# Designing a nanobody against a Kutzneria toxin deaminase

The target is the nucleic acid/nucleotide deaminase of a polymorphic toxin system from Kutzneria, possibly a single domain of it.

Target sequence: MSTSEPSRPPWARDAVWAAEVGKEIDPATTDPRTHVTTGIVFDDDGFRFDELVISGEHSEWFVKADAYLREHLTSPAVRKPRLTAVPVASHVEVQLAMLMREFNIKHLTVVINHDSICSGFLSCPRAVAAILPRGSALTVWTRGAGLPSVLEGRRR

Starting nanobody, numbered sequentially along the chain: EVQLVESGGGLVQPGGSLRLSCTASGMKYRSYAMGWYRQAPGNQRELAATITGINKINYADSVKGRFTISRDKNTVYLQMNSLKPEDTAVYYCHLLRRRLVQPSEDYWGQGTQVTVSS

All structures and effects described here are computed, not measured.

## The three binding loops

What happens when the nanobody's CDR3 takes L96I and R98Y?

Result: The candidate ranks far worse than the starting design, which remains the baseline. Originally, L96 touches target F47, while R98 forms a salt bridge with target D43, lies against F47 and F49, and hydrogen-bonds backbone to backbone with D50. The candidate has no reliable pose. Losing arginine's charge is a plausible cause, though the edits are not separated.

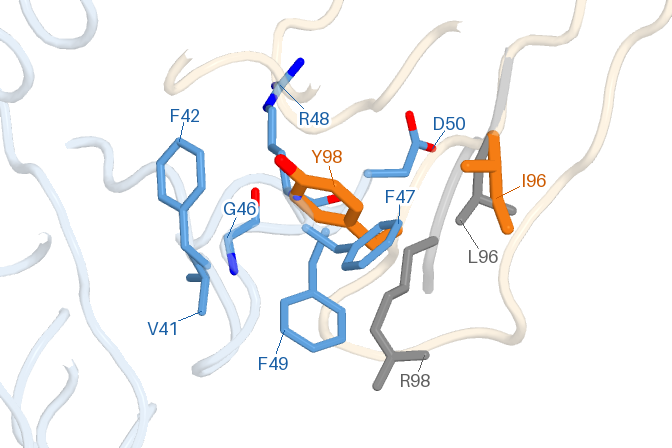
R98Y and L96I laid onto the earlier pose near target F47, F49 and D50, with old side chains gray, new ones orange and target residues blue. In every panel, a dashed line is a polar contact in that particular model; the text goes by what most predictions agree on, which may be fewer bonds.

How about Y29S in CDR1 with T52V in CDR2?

Result: The ranking is essentially unchanged, and the baseline stays. Y29 touches target E24, R48 and L52; serine keeps R48 and hydrogen-bonds to D50. Valine gives up T52's contact with target F47. The pose shifts and binder Y32 leaves target D50 for F47, so gains and losses may cancel.

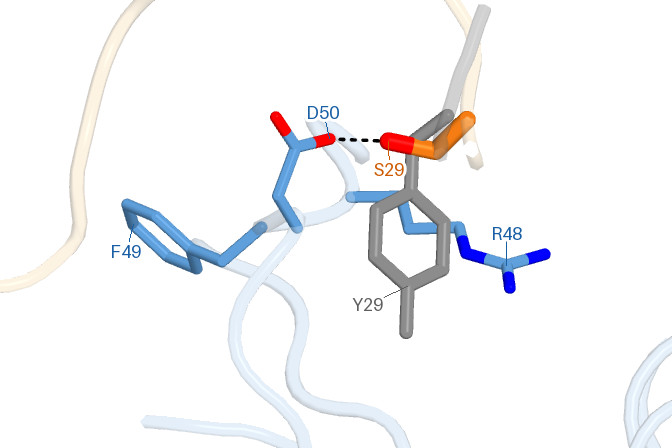
Y29S near target R48, F49 and D50, with the old binder laid onto the new pose.

What do A33G in CDR1 and I54F in CDR2 do together?

Result: This is a better predicted binder and becomes the baseline. Glycine only grazes target F47, which alanine rested against. Phenylalanine keeps isoleucine's contacts with target W11, W17 and G46, and binder T52 now reaches G46. A larger aromatic side chain may suit the tryptophans, but either edit could be responsible.

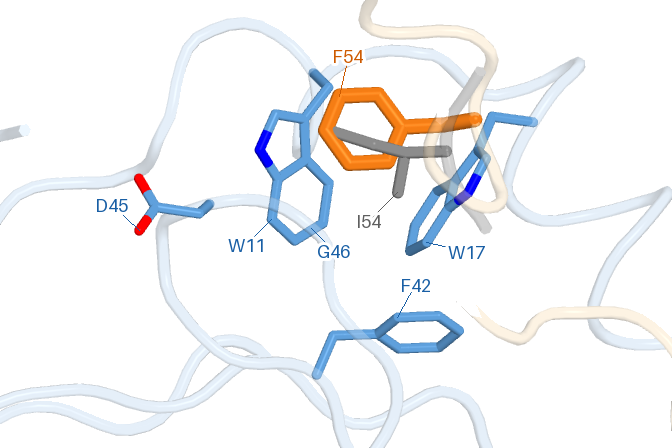
I54F among target W11, W17, F42 and G46.

What follows from R97I in CDR3?

Result: The edit is expected to hurt and is dropped. Isoleucine still touches target D50 but cannot make arginine's salt bridge. Binder S31 and Y32 also lose hydrogen bonds, and binder R30 approaches the like-charged target R48, so the cost may extend into CDR1.

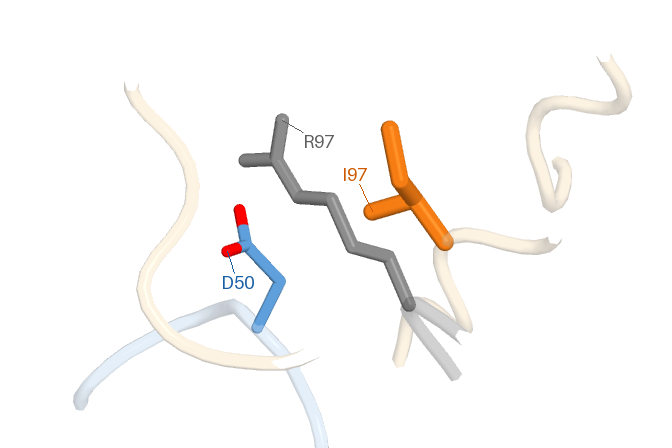
R97I beside target D50.

## CDR1 and CDR2

How does asparagine fare in both loops, as Y32N and F54N?

Result: The pair is predicted to diminish binding greatly and is discarded. N32 touches target F47 and R48 but lacks tyrosine's hydrogen bond to D50. N54 keeps only target G46, losing both tryptophans. A small polar amide is probably a poor match for those rings, although both losses could matter.

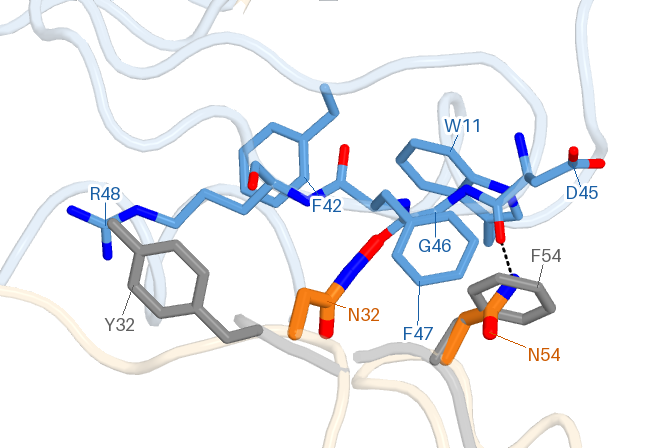
F54N and Y32N near target W11, G46, F47 and R48, with the old binder laid onto the new pose.

What about shortening two CDR1 side chains with R30A and Y32S?

Result: The candidate ranks far worse, so the baseline stands. Position 30 loses its backbone hydrogen bond to target E24 and merely brushes R48. S32 bonds to the backbone of target R48 but no longer reaches D50. Both replacements of Y32 lose that partner, suggesting its length matters, though neither comes alone.

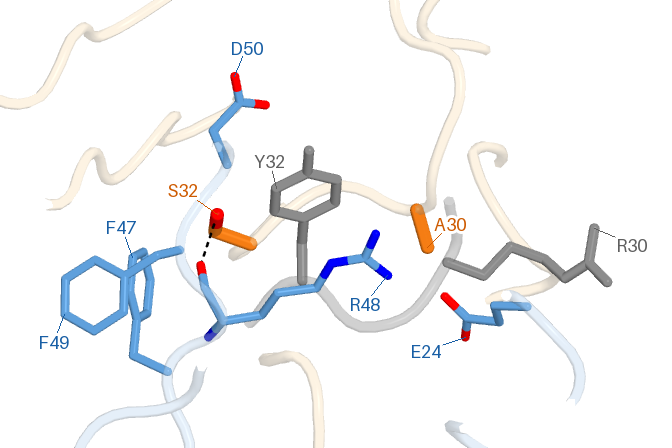
Y32S and R30A near target E24, F47, R48 and D50.

What is the effect of Y29L in CDR1 with Q102T in CDR3?

Result: Predicted binding is about the same, and neither edit is kept. Leucine makes none of tyrosine's contacts with target E24, R48 and L52, while position 102 only skims target E51 before and after. Y29's contacts therefore seem dispensable in this baseline.

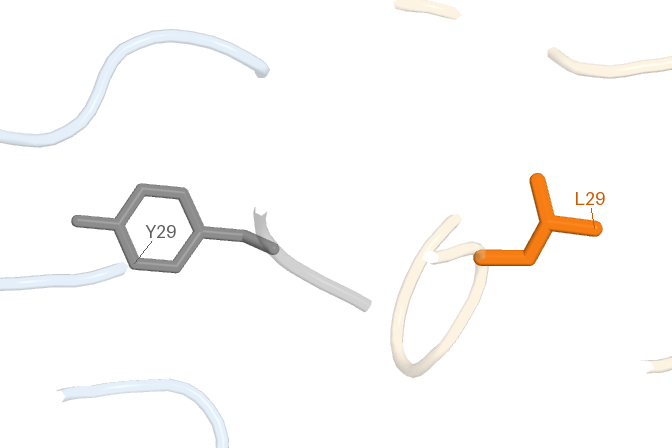
Y29L, with the old binder laid onto the new pose and no target residue close enough to draw.

Does K56I in CDR2 change the picture?

Result: It is predicted to boost binding and joins the baseline. Lysine hardly reaches target D45, whereas isoleucine settles against W11 and W17. Binder F54 gains target E20 and V21, while binder S31 lets go of E24 and F42. The likely benefit is that two nonpolar side chains now cover more of the target's helical surface.

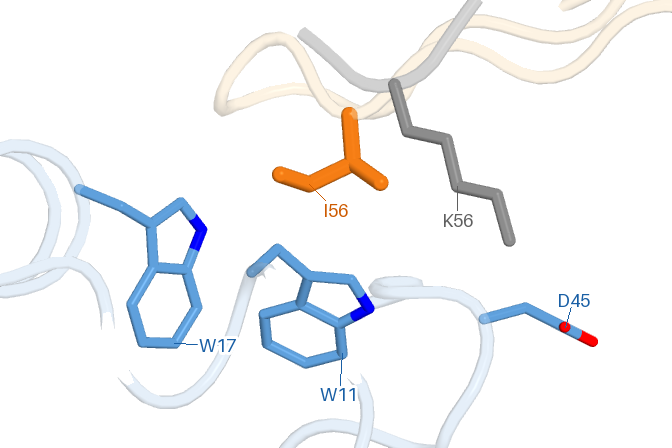
K56I near target W11, W17 and D45.

What does S31I do in CDR1?

Result: It gives a poorer predicted binder and is set aside. In this baseline, S31 hydrogen-bonds to target R48. Isoleucine touches that arginine but has no hydroxyl to bond with it, which may explain the decline. Binder Y29 also loses target R48 and D50.

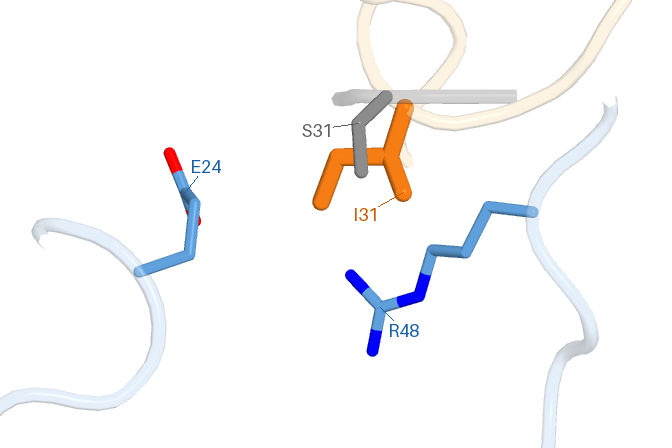
S31I near target E24 and R48.

## The CDR3 tip and the flanking loops

What happens with two aromatic edits in CDR3, R99W and L100Y?

Result: They are expected to hurt badly, and the baseline is retained. R99 lies against target D50. L100 nestles among target V41, F49, E51 and L99, its backbone hydrogen-bonded to E51. No dependable pose emerges for the candidate, so crowding by the rings is only a guess.

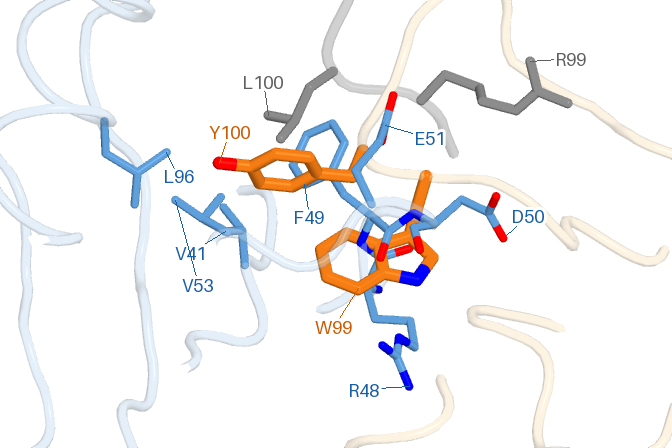
L100Y and R99W laid onto the earlier pose near target V41, F49, D50 and E51.

How do T52N and F54V fare in CDR2?

Result: This candidate ranks far worse and is not kept. N52 retains threonine's contacts with target G46 and F47 and adds a hydrogen bond to the D45 backbone. V54 sits by target W11, W17, F42 and G46, giving up phenylalanine's reach to E20, V21 and E24. Several new hydrogen bonds appear, but they apparently do not compensate.

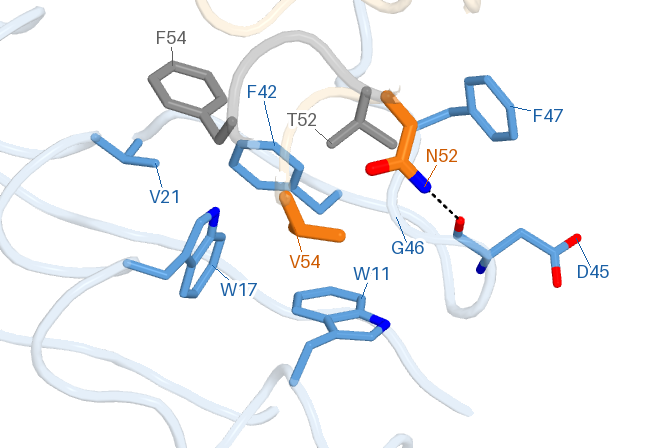
F54V and T52N near target W11, W17, F42, D45, G46 and F47.

And F54L on its own?

Result: It is predicted to diminish binding sharply, so F54 stays. Like valine, leucine touches target W11, W17, F42 and G46 but misses E20, V21 and E24. This single edit suggests that being hydrophobic is not enough: the site seems to favor phenylalanine's size and flat ring.

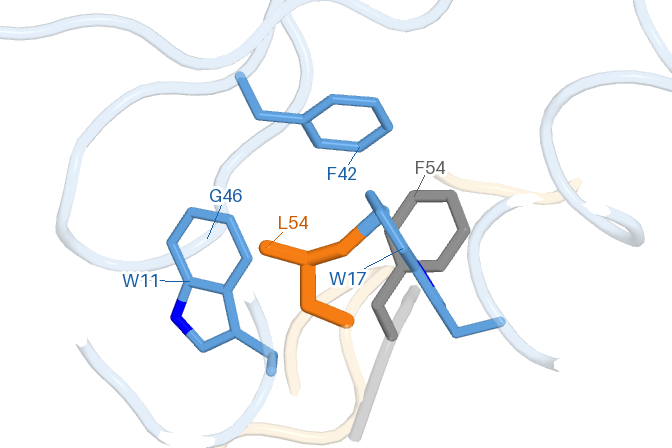
F54L near target W11, W17, F42 and G46, with the old binder laid onto the new pose.

What comes of Y29W in CDR1 with T50I in CDR2?

Result: The candidate is a poorer predicted binder, leaving the baseline in place. Y29 here touches target R48 and D50 and hydrogen-bonds to the D50 backbone; tryptophan scarcely reaches D50. Position 50 touches target F47 either way. Binder Y32 also loses its hydrogen bond to target D50, which may contribute.

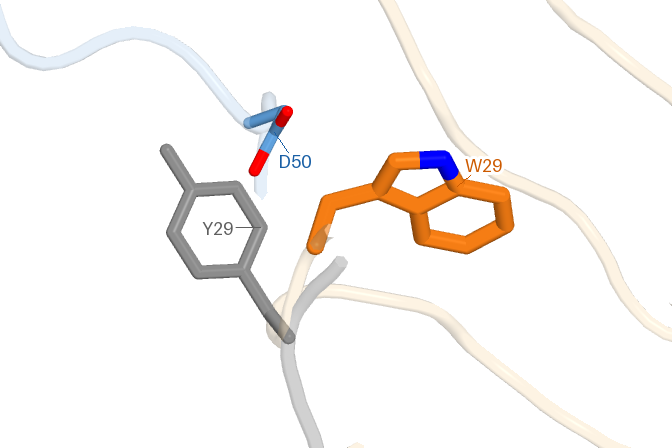
Y29W near target D50, with the old binder laid onto the new pose.

## CDR3 and the other loops along the target's acidic stretch

What if Y29L in CDR1 accompanies R98P in CDR3?

Result: The pair ranks far worse and is discarded. With no trustworthy pose, it is unclear what replaces Y29's contacts with target R48 and D50, or R98's with D43, F49 and D50. Y29L is tolerated in an earlier baseline, so suspicion falls on proline, which has neither a charge nor a backbone NH.

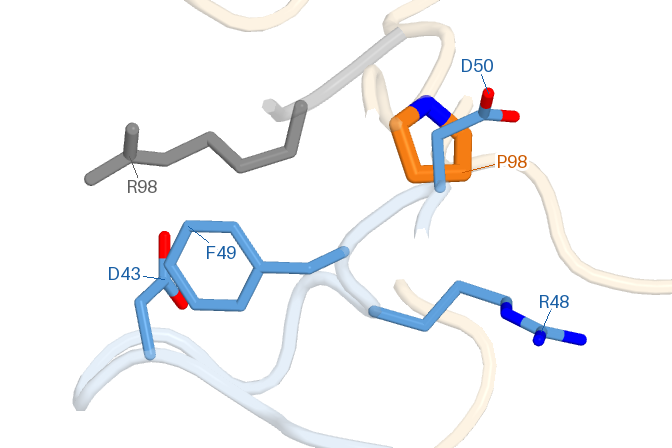
R98P laid onto the earlier pose near target D43, F49 and D50.

How do L96I and R97I behave as a pair in CDR3?

Result: Together they are expected to help, and both enter the baseline. Position 96 still touches target F47, and position 97 touches D50 without its salt bridge. Binder R98 adds contact with target D43. These small changes do not explain the gain. R97I alone ranks worse in an earlier baseline, so its effect may depend on L96I or K56I.

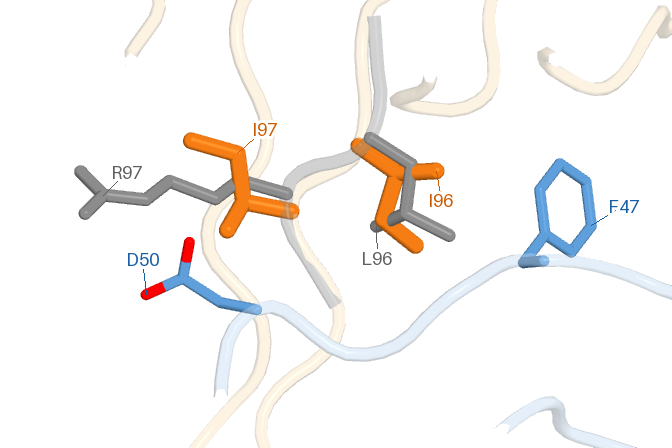
R97I and L96I beside target F47 and D50.

What about adding charges with S31R in CDR1 and T52D in CDR2?

Result: Predicted binding is greatly diminished, and both are dropped. R31 trades serine's hydrogen bond to target R48 for a salt bridge with E24. D52 loses threonine's contacts with target G46 and F47, and the pose shifts, breaking binder K28's salt bridge with target D50. Aspartate may be unwelcome near this acidic loop, but its effect is not isolated.

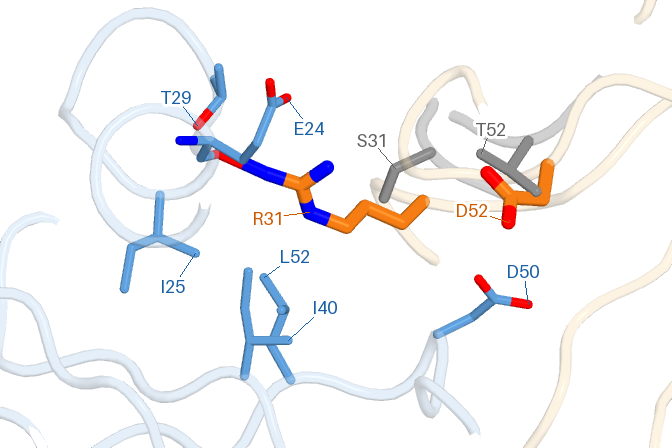
S31R and T52D near target E24, D50 and L52, with the old binder laid onto the new pose.

How does S31I fare on the present baseline?

Result: It again ranks worse, so serine stays. The hydrogen bond to target R48 disappears, and this time isoleucine finds no lasting contact. Binder Y32 also loses target D50. Both tests suggest that a small polar side chain suits this position.

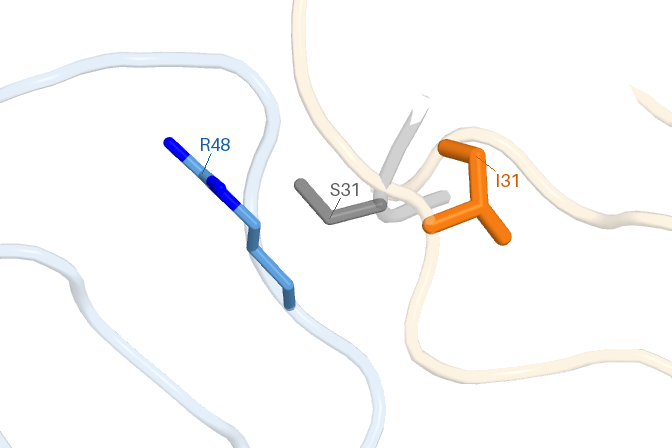
S31I near target R48.

What do G33F in CDR1 and R98S in CDR3 produce?

Result: The candidate is a far poorer predicted binder and is not kept. G33 only grazes target F47, while R98 engages D43, F47, F49 and D50. The new pose is too uncertain to read. Phenylalanine may crowd the interface, and serine cannot form arginine's salt bridge.

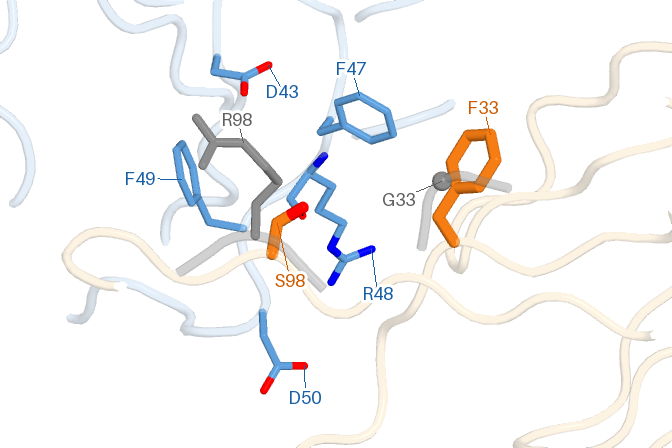
R98S and G33F near target D43, F47, F49 and D50.

## The whole interface

The best design carries A33G, I54F, K56I, L96I and R97I. It ranks far better than the start and has a confidently predicted interface.

Its sequence: EVQLVESGGGLVQPGGSLRLSCTASGMKYRSYGMGWYRQAPGNQRELAATITGFNIINYADSVKGRFTISRDKNTVYLQMNSLKPEDTAVYYCHLIIRRLVQPSEDYWGQGTQVTVSS

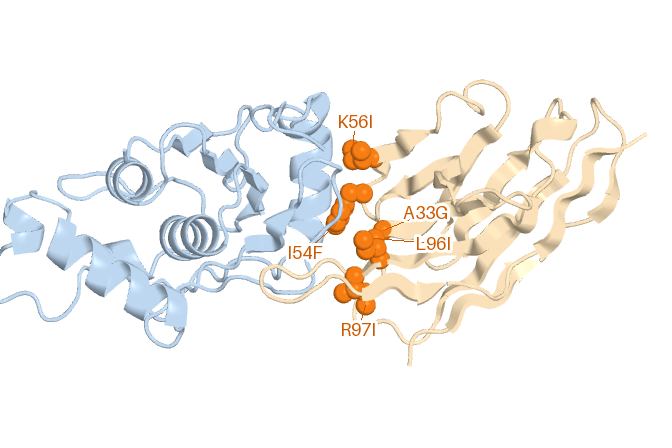
The final complex, with the target pale blue, the binder pale orange and side chains that differ from the start as orange spheres.

On the target's helical surface, the predictions favor nonpolar CDR2 side chains: aromatic F54 against target E20, V21, E24 and F42, and I56 against W11 and W17.

Along the target's loop, they favor keeping binder R98, which pairs with target D43 and lies against F47 and F49. Binder S31 supplies a small hydrogen-bonding group for target R48, while binder K28, Y32 and R99 meet target D50 with charges or a hydroxyl. Binder T50, T52 and I96 surround target F47, and binder L100 and V101 cover the hydrophobic patch around target L99.

The predictions argue against smaller side chains at binder position 54, isoleucine at 31, and R97I taken alone in the earlier baseline. Replacing binder R98 or Y32, or putting aromatics at 99 and 100, also looks risky, though those edits appear only in pairs.